User: My target is HndA, a bacterial NADP-reducing hydrogenase subunit, or possibly one domain of it. How does my 85-residue minibinder sit on it?

Target: MVAGDIEFSDELQTYIDEWSKKEGGLVMMLHRIQNEYGFVSRAAAEKLSLISGIPLARIYGVITFYHFFKTEKPGKHRIAVCMGTACYLKGGQDLLEETRSILSVEPGEVTDDGIFSVDEVRCLGCCGLSPVIMIDDEVYGKLTKEQLPSIIAKYRER

Starting design: SKHYILYMNVKEAKQFAKDLRYIIYFGFKDGGSVREVRDILNKVKRMAKNMKNEEAKKIMLDFVDETFKHAKSKKEYLDWFKELQ

The predicted pose of the binder on its target:
């Protein structure tokens, strides 16, 4: 089915063949798959399970512990809501809730059209600018939830 | 995934401990802070306390406790990781 449809490059296949029998090989192979594809798709995880003999439950067990691994293709635009302690107390929760309402997704998810992904992030010492959202590489500080729809709409257009 | 971890047998726990060694390695190599990496270990500890197989639970908790001793800094963990190879 879908597992048989994905094609691993010759280089990736060689890497998998070498690491399938080594200690820690699962994490090495998942890291390489994500580097090549940007995320670990279900098809890639299923093909890895078939080729390596590693149970799919173990593969997803590892993925759920290490948030670096992504199982969905990132959205075209990435919205990061700061949820560090100071930002959270000063209204970050309101911004997160408004973002969820506008886009109809939870943190860690991607909109159905693939345009936005939403993540919670730790504040990087910008608590004085709270509440803060970053979209791609642009920082938006001292935001109100009423400003969010127009800011987000700019990114929908291109 | 919760079911896999909750019901791991001894062999699976030993294998998962080896996987976690590499997860922590990449946590540091991919730019994670010491706090972020230690949060991964805290998550593992919380889930391990609920494991049903007592011998597997001990293996996981002992592994987590030993890893905490060496994950005080990136350099300390990576040096320890190399010695385990």
């Amino acid at each position: 089915m879908v597992a048989g449809d994905i094609e691993f490059s010759d280089e990736l296949q060689t890497y998998i063949d070498e690491w399938s029998k080594k200690e820690g090989g699962l994490v090495m192979m998942l890291h390489r798959i994500q580097n090549e594809y940007g995320f670990v798709s279900r098809a890639a995880a299923e093909k890895l399970s078939l080729i390596s003999g590693i149970p799919l439950a173990r593969i997803y067990g590892v993925i759920t512990f290490y948030h670096f691994f992504k199982t969905e293709k990132p959205g075209k635009h990435r919205i990061a809501v700061c949820m560090g302690t100071a930002c959270y107390l000063k209204g970050g929760q309101d911004l997160l809730e408004e973002t969820r309402s506008i886009l109809s997704v939870e943190p860690g998810e991607v909109t159905d059209d693939g345009i936005f992904s939403v993540d919670e992030v730790r504040c990087l010492g910008c608590c004085g600018l709270s509440p803060v959202i970053m979209i791609d590489d642009e920082v938006y500080g001292k935001l109100t939830k009423e400003q969010l729809p127009s800011i987000i709409a700019k990114y929908r257009e291109r | 995934s919760k079911h896999y971890i909750l019901y791991m047998n001894v062999k699976e726990a030993k294998q998962f401990a080896k996987d976690l060694r590499y997860i922590i390695y990449f946590g540091f190599k991919d730019g994670g802070s010491v706090r972020e990496v230690r949060d991964i270990l805290n998550k593992v500890k919380r889930m391990a306390k609920n494991m049903k197989n007592e011998e597997a639970k001990k293996i996981m908790l002992d592994f987590v406790d030993e890893t905490f001793k060496h994950a005080k800094s990136k350099k300390e963990y990576l040096d320890w990781f190399k010695e385990l190879q």

Model: Mostly through its second helix. There, binder F16, Y22, I23 and F26 cover a largely nonpolar surface that includes target V27, M28, V62 and F65, while binder D19 and R21 form salt bridges with target R58 and E23, respectively. Helices 1 and 3 also close around target F65. All structures and binding outcomes here come from computation, not experiment.

User: What does K43->R do in binder helix 3?

Model: The modelled interaction stays about the same. Both long, positive side chains lie against target F65, and the hydrogen bond moves from the backbone of target T64 to that of F65. Lysine stays.

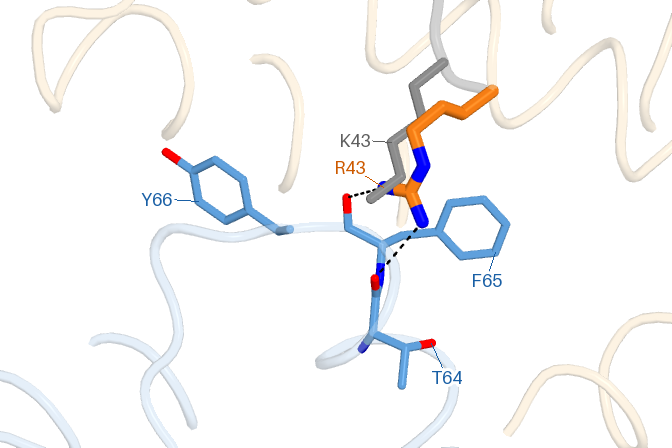
K43->R near target T64, F65 and Y66, with the old side chain gray, the new one orange and target residues blue. Here and below, any dashes link polar atoms that lie close in one sampled model; the description keeps to bonds found in a majority of the models.

User: And V44->I, next door?

Model: It is expected to neither help nor hurt. Isoleucine meets target F65 as valine does, and binder I5 and F16 pick up contact with target G61 to no clear benefit. The change is dropped.

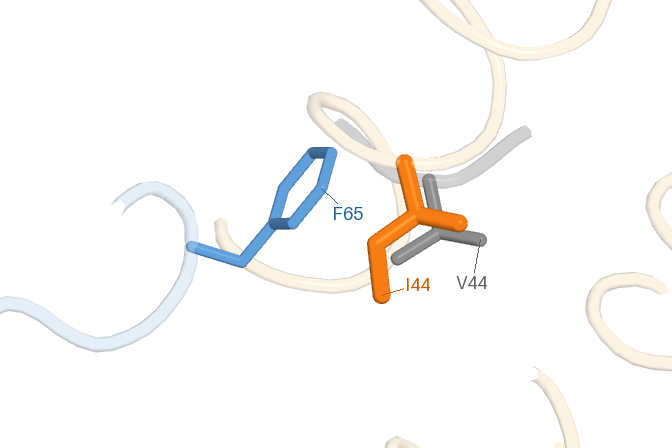
V44->I beside target F65.

User: What about Y22->R in helix 2?

Model: This variant is far less likely to bind, by the model. Tyrosine covers target E23, G24, V27 and M28 and hydrogen-bonds to the E23 backbone. The arginine variant cannot be placed reliably; a flexible, charged side chain probably suits this partly nonpolar patch poorly.

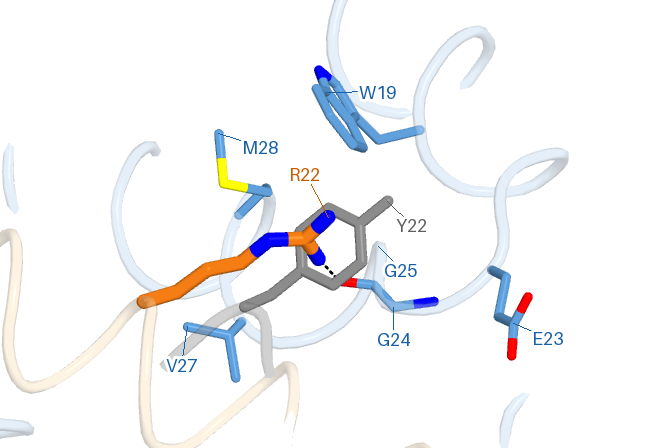
Y22->R among target E23, G24, V27 and M28.

User: How does D19->Q fare, a turn earlier?

Model: It is predicted to destabilize the complex severely. Aspartate pairs with target R58 and touches V62. Neutral glutamine cannot form that salt bridge, a plausible cause, though there is no dependable pose to confirm it.

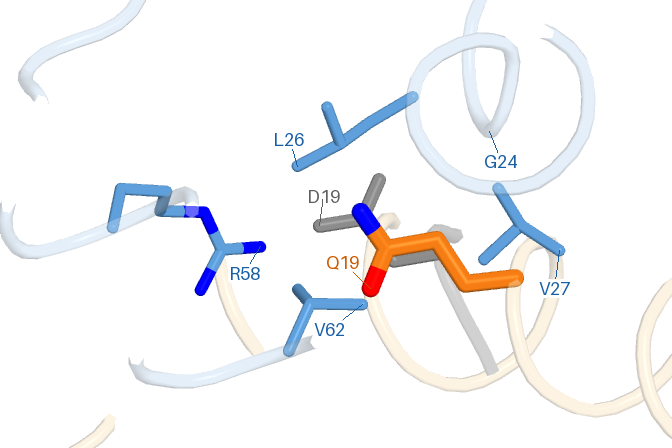
D19->Q near target V27, R58 and V62.

User: And F26->L, further along helix 2?

Model: The modelled interaction gets much stronger, making this the best design so far. Leucine keeps the contacts with target V27, M28 and H31, without the backbone hydrogen bond to Y66. Binder K18 replaces R21 in the salt bridge to target E23, binder Y22 trades target E23 for W19, and binder Y25 reaches target M28. The smaller side chain may let the helix settle more comfortably.

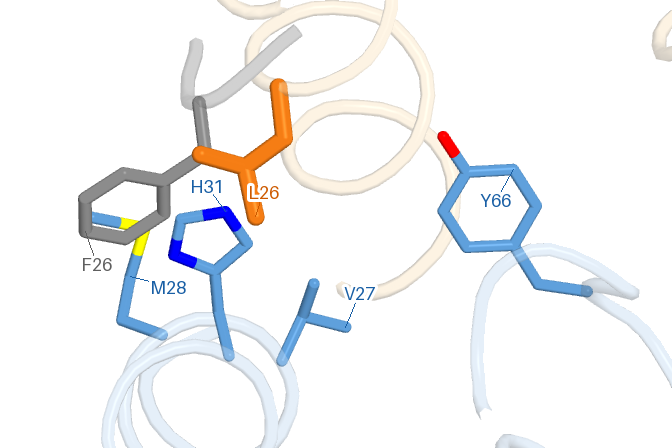
F26->L with target V27, M28, H31 and Y66.

User: With L26 kept, what does Y22->L do?

Model: That variant is expected to be a much weaker binder. Tyrosine now spans target W19, G24, V27 and M28, whereas leucine leaves the binder's placement uncertain. Being hydrophobic is apparently not enough here.

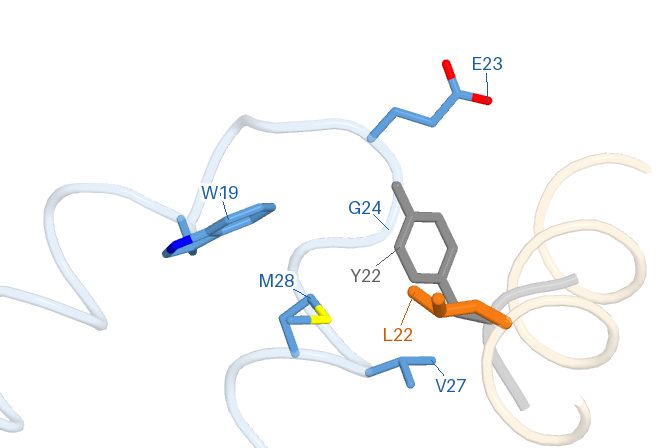
Y22->L near target W19, G24, V27 and M28.

User: What about Y22->H?

Model: It is expected to hurt badly, so tyrosine stays. Histidine still meets target G24, V27 and M28 but misses W19. Binder Y25 loses target M28 and binder L26 loses target V27, while binder L20 shifts from target F65 to Y66. The smaller, more polar ring probably covers too little of the patch.

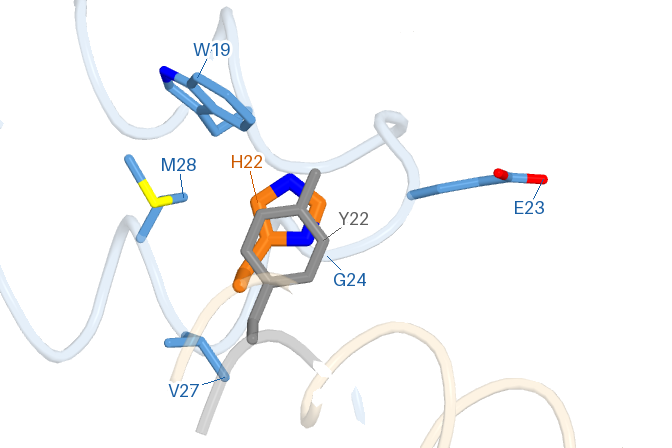
Y22->H alongside target W19, G24, V27 and M28.

User: How about reversing a helix 2 charge with D30->K?

Model: This is predicted to stabilize the complex, and it is carried forward. Aspartate's hydrogen bond to target H31 gives way to lysine resting against target F68, although binder L26 loses target M28. Lysine's long hydrocarbon stem and positive tip may both suit an aromatic neighbour.

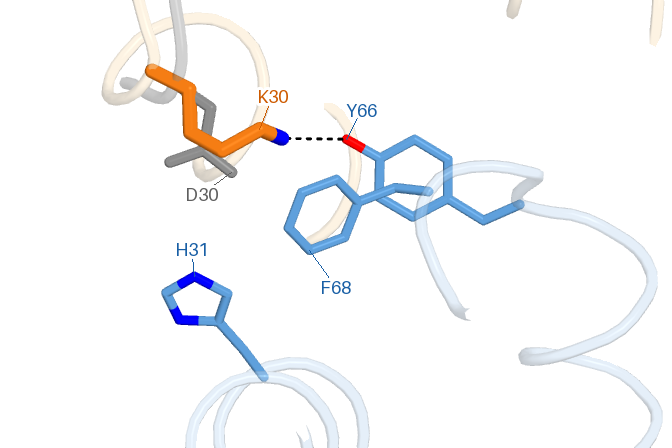
D30->K near target H31, Y66 and F68.

User: And G27->A, in the same helix?

Model: By the model, this variant is more likely to bind, so alanine joins L26 and K30 in the best design so far. Both residues only graze target Y66, so contacts don't explain the gain. Alanine favors helices more than glycine does and may steady this one.

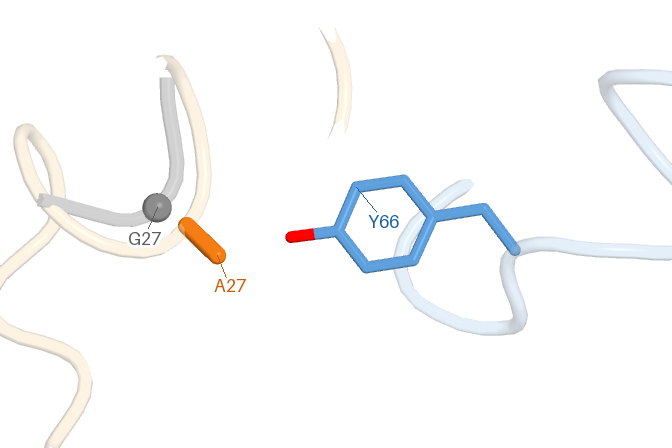
G27->A beside target Y66.

User: What does S33->D do in the loop after helix 2?

Model: Predicted binding is essentially unchanged. Neither residue makes lasting contact with the target, so the added charge has no obvious partner. Serine remains.

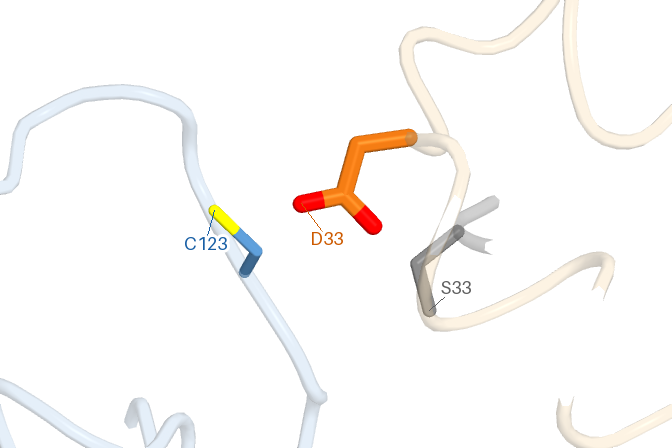
S33->D shown with target C123.

User: Back in helix 2, what about L26->P?

Model: The modelled interaction gets far weaker. Leucine by now sits against target H31 and F68, while proline only brushes H31. Binder Y22 also loses target W19 and M28, and binder K18 its salt bridge to target E23. Proline lacks a backbone amide hydrogen and probably distorts the helix.

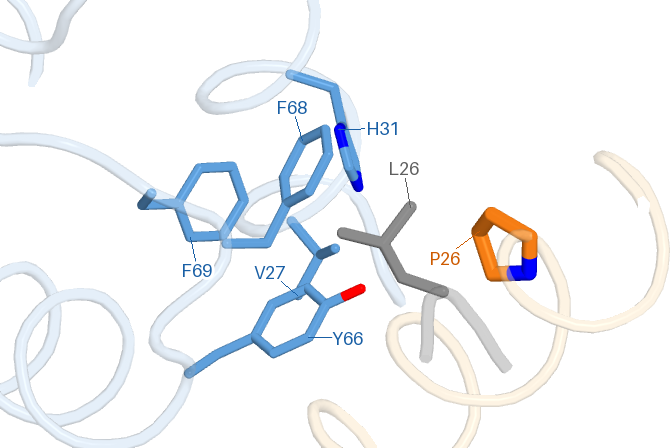
L26->P among target V27, H31, Y66 and F68.

User: How does K43->R behave in the current design?

Model: It again leaves the modelled interaction about level and is not kept. Either residue lies along target F65 and hydrogen-bonds to its backbone.

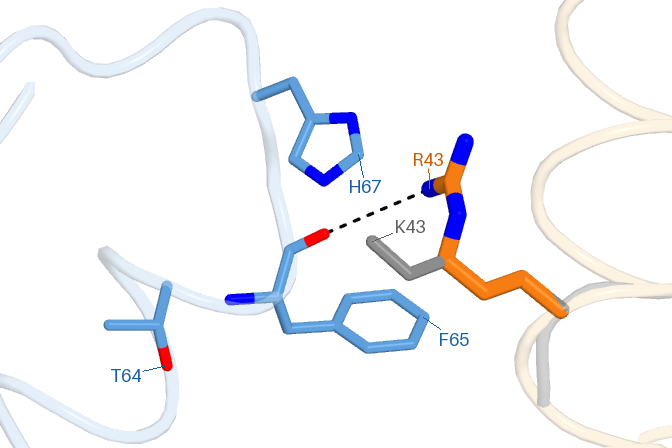
K43->R near target T64, F65 and H67.

User: And K43->Y?

Model: This change is predicted to destabilize the complex greatly, and no trustworthy pose emerges. A rigid ring may be unable to both flank target F65 and reach its backbone, as flexible lysine and arginine do. Losing the charge could matter too.

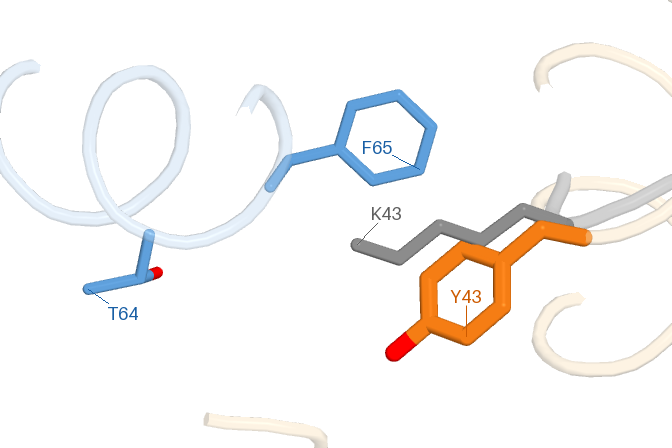
K43->Y near target T64 and F65, with the variant laid onto the earlier design's pose.

User: What happens with F16->L, early in helix 2?

Model: A much weaker binder is expected. Phenylalanine contacts target V62 and F65, while leucine meets G61 and F65. Other contacts rearrange, with binder Y22 losing target W19, binder I23 losing target F65, and binder S1 losing its backbone hydrogen bond to target Y60. The larger ring may help set how the whole binder sits.

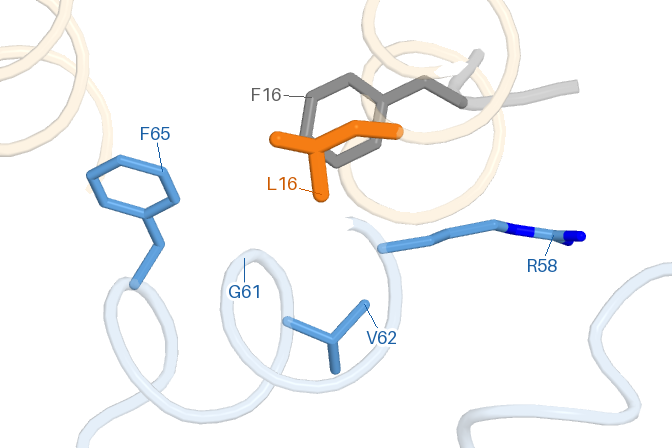
F16->L with target R58, G61, V62 and F65.

User: What about Y25->F, in that helix too?

Model: The variant is about as likely to bind, by the model. Both rings lean on target M28, suggesting the hydroxyl adds little. Tyrosine is retained.

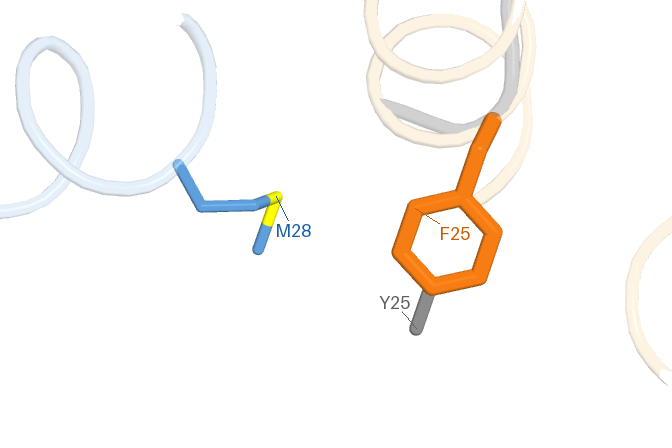
Y25->F beside target M28, with the old binder laid onto the new pose.

User: And Y22->W?

Model: It is expected to make little difference and is not adopted. Tryptophan covers target W19, G24, V27 and M28 just as tyrosine does; binder L26 gains target V27 while binder F16 loses target V62. Set against arginine, leucine and histidine, this suggests the position needs a large aromatic ring.

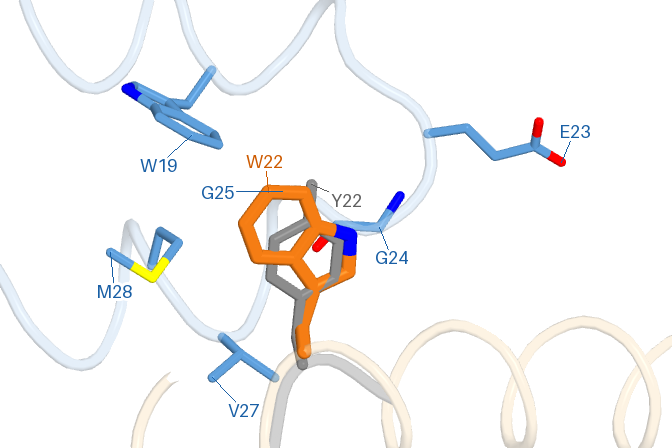
Y22->W among target W19, G24, V27 and M28.

User: Which design comes out best overall?

Model: The one carrying F26->L + G27->A + D30->K. It is expected to be a much stronger binder than the starting design, and its interface is predicted with confidence.

Final design: SKHYILYMNVKEAKQFAKDLRYIIYLAFKKGGSVREVRDILNKVKRMAKNMKNEEAKKIMLDFVDETFKHAKSKKEYLDWFKELQ

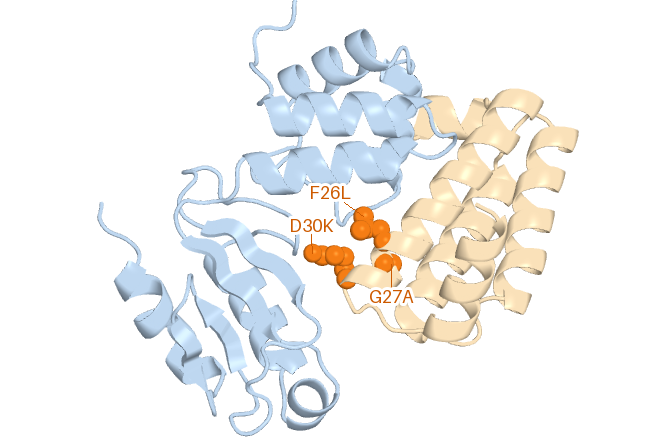
The whole final complex, with the target pale blue, the binder pale orange and side chains that differ from the start as orange spheres.

User: So what does this target want from a binder?

Model: The predictions favor a regular helix laid across target V27, M28, V62 and F65, with the other helices enclosing F65. On the binder, they favor phenylalanine at 16, aspartate at 19 facing target R58, tyrosine or tryptophan at 22, and lysine or arginine at 43 reaching the target's backbone. Near target H31, Y66 and F68, they prefer leucine at binder position 26, alanine at 27 and lysine at 30.

Binder positions 25, 33 and 44 tolerate the changes tried, without gain. The predictions argue against proline in the contact helix, removing the charge at 19, smaller side chains at 16 or 22, arginine at 22 and tyrosine at 43.